# Designing a minibinder for the strand edge of a BON domain

An exposed β-strand poses a chemical problem: its backbone offers hydrogen bonds, but a binder has to displace water to make them while also accommodating the greasy and charged side chains nearby. Here that strand belonged to a BON domain-containing protein from an Armatimonadota bacterium, and the binder was a 92-residue miniprotein. All structures and outcomes below were computed, by modelling each complex and evaluating its interface, and none was measured.

Target sequence: MGDERAELADQIERAIANKLRMWAIHVEVTDETVVLQGGVRTSQEYHQAMEVAHELAGKRGVIAEIIVRQEPTTHE

Starting binder: SPSYFTINLRAEDPNGEPASYSLAFPKKFLSEEIQKEIKKIGEKAAKEFKAEIAKNAGGKKSISEIAREILLKILKIIKAYALAYRLKKLLQ

In the starting model, the binder's second strand paired with the target, S22 bonding backbone to backbone with target A64, and A24 with target V62. The binder's second helix lay across target E32, I63 and E65, while its Y4 rested on a target helix. Each variant was built on, and compared with, the best design so far, called the reference.

## The pairing strand and the loop after it

A24Y was predicted to be deleterious. The tyrosine kept the backbone bond to target V62 and added packing on target M50, but binder Y4 lost its contact with target E51. The larger ring may have cost as much nearby as it gained, though the contacts did not settle the cause.

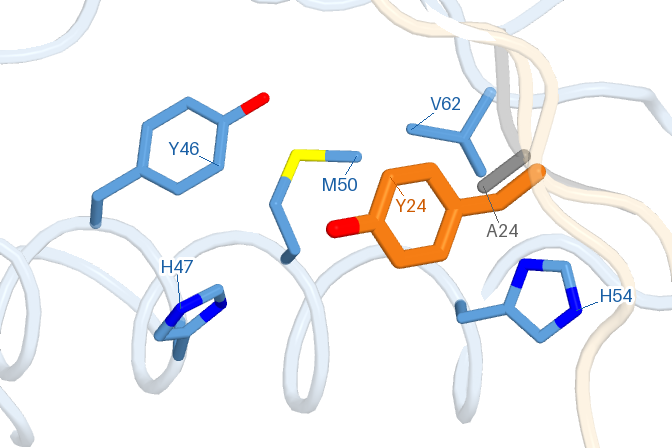
Binder edit A24Y beside target Y46, M50, H54 and V62, with the old side chain gray, the new one orange and target residues blue. These views use one predicted model apiece and draw its polar contacts as dashes; the text counts only contacts that most of the models share.

For F25D, the prediction was deleterious as well. The phenylalanine had only brushed target K59 and G61, and the aspartate was similarly distant from target R60 and G61. It formed no salt bridge with that basic loop, so it may have put a charge at the interface with nothing to compensate.

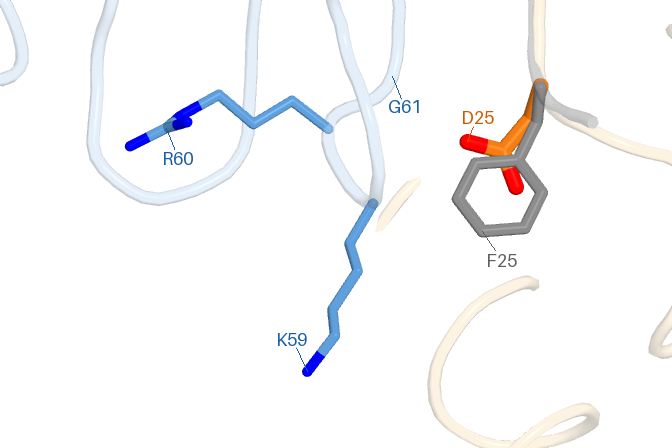
Binder edit F25D near target K59, R60 and G61.

Y21V and F29Y together were predicted to be beneficial, and this variant became the reference. Binder position 21 still packed on target E65 and loop position 29 on target K59, while binder L71 slipped off target I63. Valine generally suits a β-strand, but the contacts offered no clear explanation, and neither edit could be credited alone.

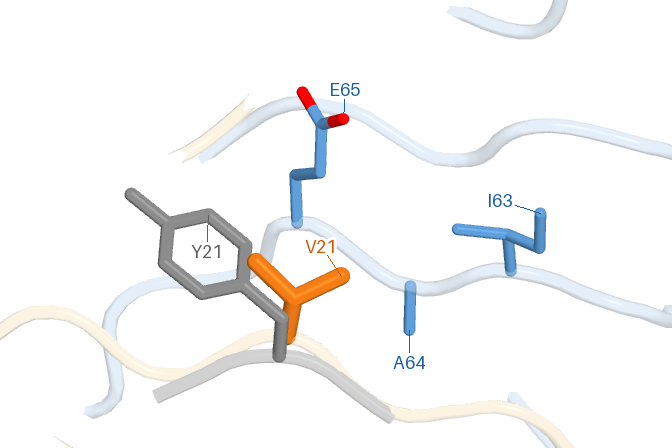
Binder edit Y21V alongside target I63, A64 and E65.

## Binder side chains facing the target helix and E65

Combining Y4F with R68G was predicted to be strongly deleterious, and the complex could no longer be modelled with confidence. In the reference, binder Y4 hydrogen-bonded to target H47 and lay against M50, E51 and H54, while binder R68 formed a salt bridge with target E65. The edits removed both the hydroxyl and the positive charge, and glycine also tends to destabilize helices. Any of these could have contributed.

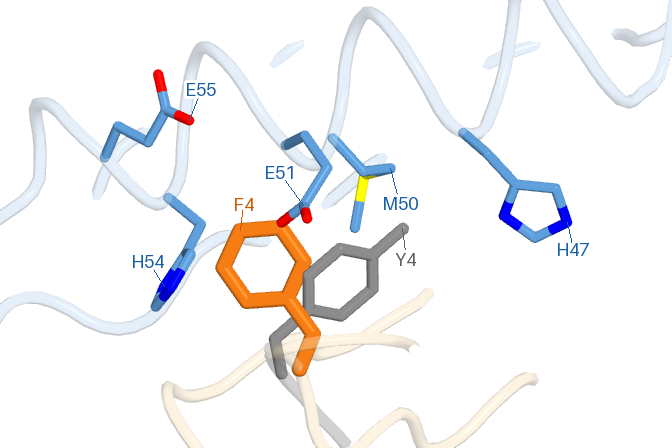
Binder edit Y4F, overlaid on the earlier design's pose, with target H47, M50, E51 and H54.

R68D with L71K also came out as strongly deleterious in the prediction, leaving no reliable pose. Aspartate replaced the salt-bridge partner of target E65 with a like charge. Binder L71 had no consistent target contact in this reference, but a lysine there would have brought charge near the nonpolar target I63.

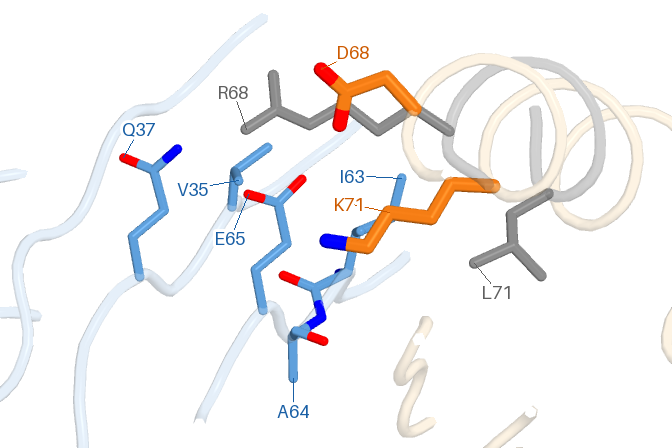
Binder edits R68D and L71K, overlaid on the earlier design's pose, near target V35, Q37, I63 and E65.

On its own, R68E was predicted to be deleterious. The complex kept a pose, but the salt bridge gave way to two carboxylates close together, binder E68 and target E65. This single edit supported the inference that the charge at position 68 mattered.

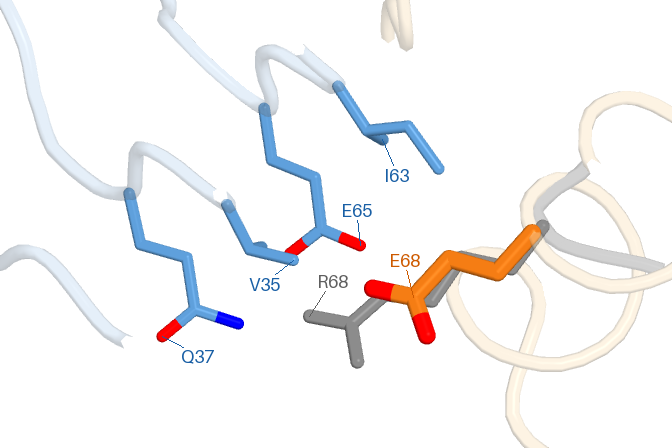
Binder edit R68E facing target Q37, I63 and E65.

The pair S64D and R86K was predicted to be highly deleterious, with no trustworthy placement of the binder. Binder S64 had just grazed target E65, so an aspartate there could have been repelled. Binder R86 sat near the like-charged target K59, and lysine preserved that charge. The acid was the likelier culprit, although it was not tested alone.

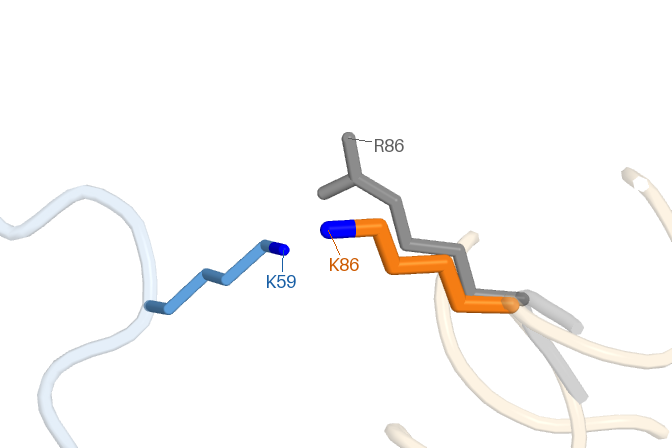
Binder edit R86K, overlaid on the earlier design's pose, near target K59.

A strongly deleterious prediction followed for S64E with L71Q, which again gave no dependable pose. Glutamate was another acid in the position next to target E65, and glutamine made a hydrophobic helix position polar. The recurrence suggested that an acid at binder position 64 was unwelcome, without clearing L71Q.

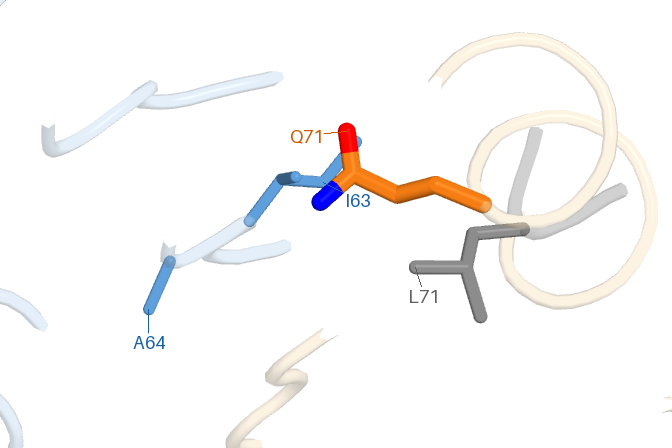
Binder edit L71Q, overlaid on the earlier design's pose, beside target I63 and A64.

## Contacts with the target's loops

F25V plus K79R was predicted to be deleterious. Binder R79 retained the lysine's salt bridge to target E32 and its hydrogen bond to the backbone of target K59, and added packing and a backbone hydrogen bond at E32. Valine, however, lost the phenylalanine's light touch on target K59, R60 and G61. Added contacts did not guarantee a better design, and the missing ring may have outweighed them.

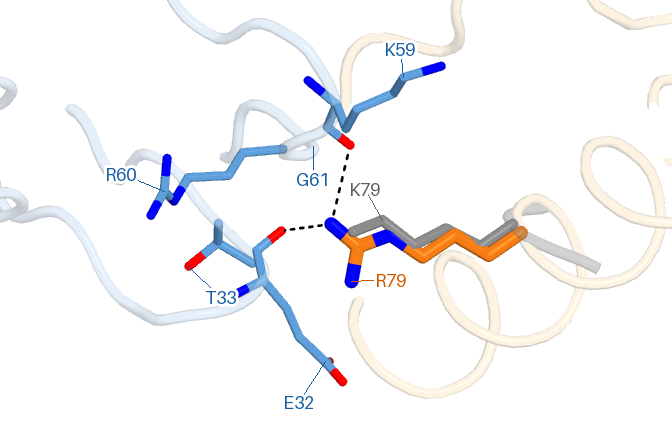
Binder edit K79R among target E32, T33, K59 and G61.

Changing F25Q and Y29H together was likewise predicted to be deleterious. Glutamine only skimmed target R60, G61 and V62, and histidine gave up the tyrosine's packing on target K59. Large aromatic rings can lie against a lysine's aliphatic stem or a flat stretch of backbone, so two smaller, more polar replacements plausibly covered this loop less well.

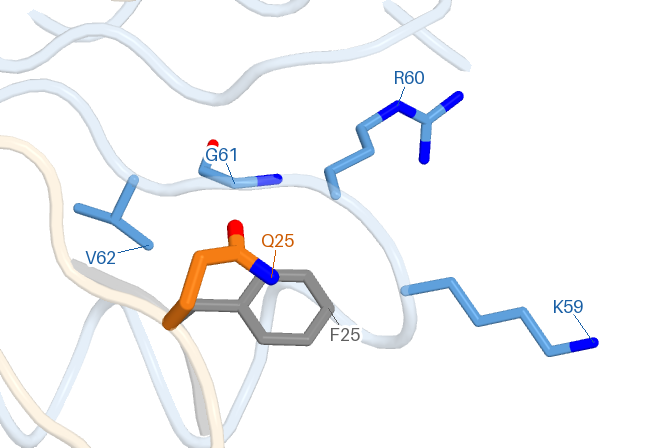
Binder edit F25Q next to target K59, R60, G61 and V62.

## Around target E65 and Y46

The model rated S20R with R68Q as deleterious. Binder R20 reached target Y46, whereas the serine had hardly met the target, and binder S64 gained a hydrogen bond to target E65. But Q68 made only glancing contacts in place of the salt bridge. The result fitted the idea that a neutral amide could not stand in for this arginine.

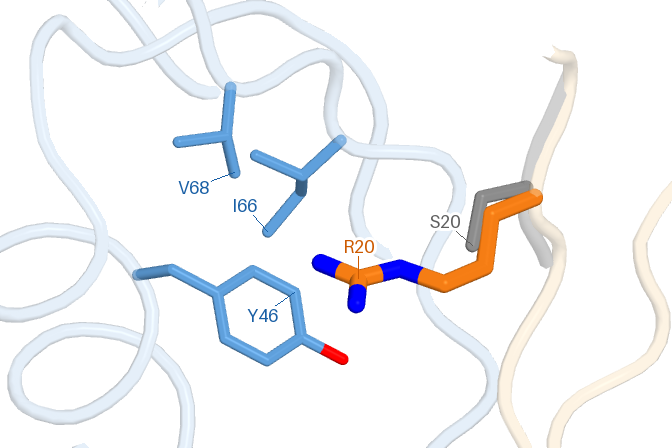
Binder edit S20R with target Y46, I66 and V68.

S64T was predicted to be strongly beneficial and was carried into a new reference. Where the serine had barely reached target E65, threonine packed against it. Threonine keeps the hydroxyl and adds a methyl group, so it probably filled a small gap beside the glutamate without the repulsion an acid would bring. With no accompanying edit, the gain belonged to this position.

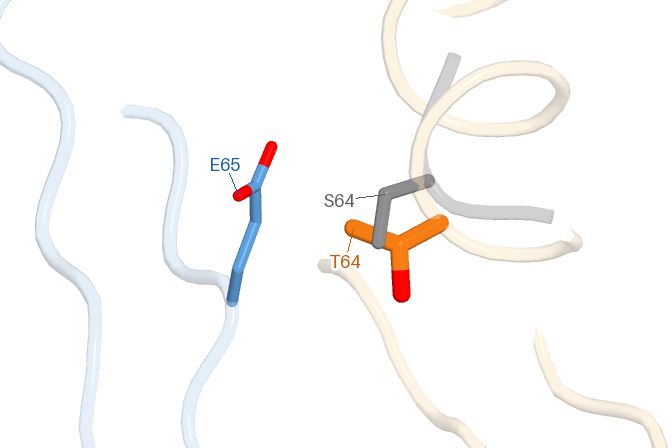
Binder edit S64T against target E65.

Next, S22V with L75A was predicted to be beneficial, and both edits were kept. Valine lost the serine's hydrogen bond to target Y46 but held the backbone pairing with target A64. Alanine gave up the leucine's packing on target E32 and G61.

Around them the interface resettled: binder L23 moved from target G61 to I63, binder F25 packed on G61, and binder T64 hydrogen-bonded to target E65, while binder S3 and P26 let go of target H54. A strand-favoring valine and less bulk in the helix may have allowed a closer fit, but their shares could not be separated.

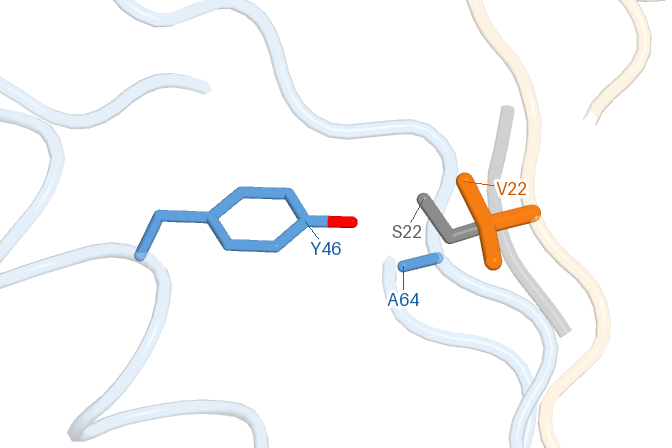
Binder edit S22V near target Y46 and A64.

## Aromatic rings along the strand and helix

F25Y combined with R86A was predicted to be neutral, so the reference stayed. Tyrosine preserved the packing on target G61 and added a hydrogen bond to the backbone of target K59, while alanine removed the like charge near that lysine. Neither apparent improvement showed up as a net gain. This was, however, consistent with binder position 25 preferring an aromatic ring.

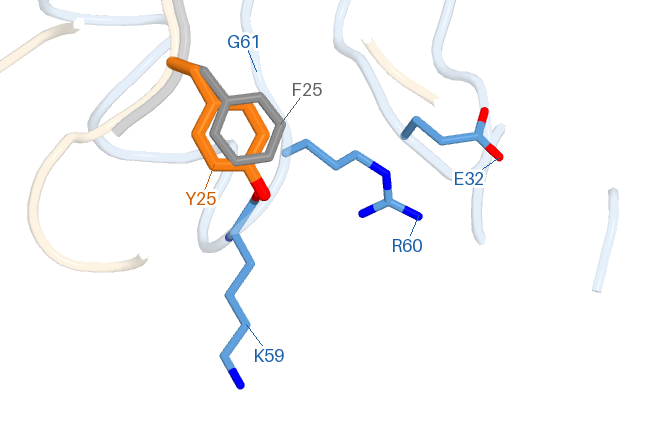
Binder edit F25Y beside target E32, K59, R60 and G61.

A24Y, now paired with R86A, also gave a neutral prediction and was not kept. The tyrosine maintained the backbone bond to target V62, packed on target M50 and H54, and hydrogen-bonded to target Y46, while A86 had no steady contact. A24Y had been deleterious earlier, but both the background and the companion edit differed here. In neither setting did the ring's extra contacts yield a better design.

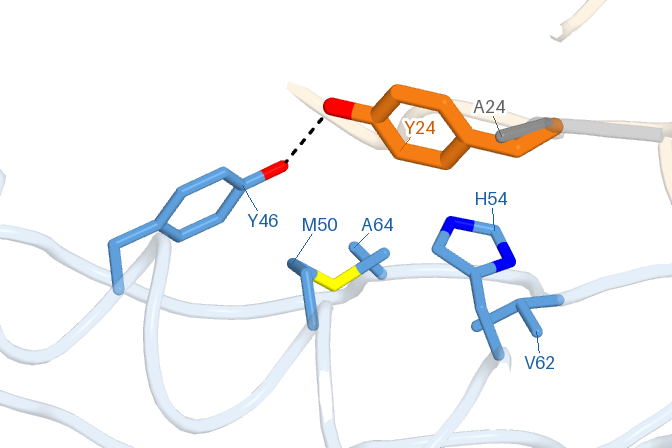
Binder edit A24Y among target Y46, M50, H54 and V62.

L71F with L72M was predicted to be severely deleterious. In this reference both leucines packed on target I63. Phenylalanine spread across target T33, G61 and I63, methionine turned to target E32, and the binder shifted. Binder F25 left target G61, and both the T64 packing and the R68 salt bridge at target E65 disappeared. The reshaped hydrophobic patch probably pushed the helix away from those partners.

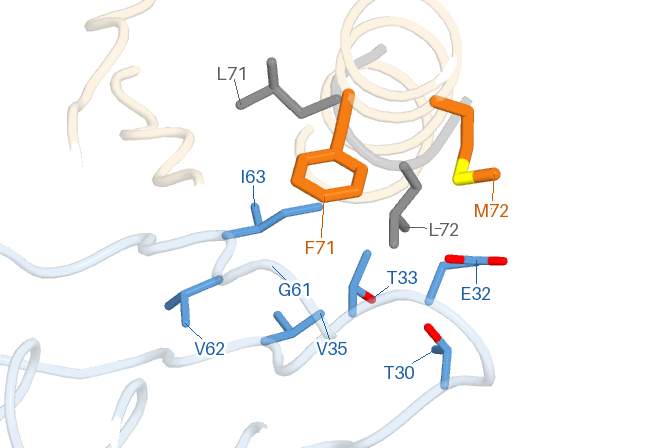
Binder edits L71F and L72M over target E32, T33, G61 and I63.

## The resulting interface

The best design overall carried Y21V, S22V, F29Y, S64T and L75A. It was predicted to be far better than the start, and its interface was modelled with confidence.

Final binder: SPSYFTINLRAEDPNGEPASVVLAFPKKYLSEEIQKEIKKIGEKAAKEFKAEIAKNAGGKKSITEIAREILLKIAKIIKAYALAYRLKKLLQ

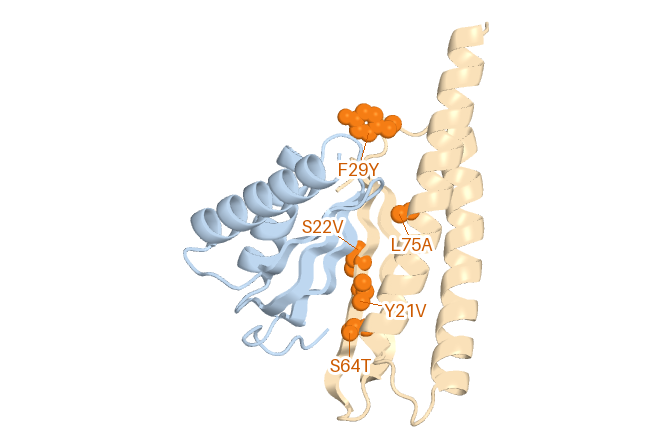
The whole final complex, with the target pale blue, the binder pale orange and side chains that differ from the start as orange spheres.

The predictions favored a binder strand paired with target V62 and A64 through the backbone of positions 24 and 22, with alanine and valine sufficient there. Target I63 was covered by binder L23, L71 and L72, and the paired swap to phenylalanine and methionine at 71 and 72 was strongly disfavored. Around target E65, the models favored threonine at binder position 64 and arginine at 68, with V21 packed alongside. Acids at 64 or 68 were the edits to avoid: every variant containing one fared worse.

At the target's K59 to G61 stretch, the predictions favored aromatic rings at binder positions 25 and 29 over smaller or more polar side chains. Binder Y4 lay on target H54, and binder K76 and K79 met the acidic loop around target E32, although none of these three was tested in isolation. Overall, the models preferred a close fit that preserved strand pairing and the contacts at target E65 to larger side chains that merely touched more of the target.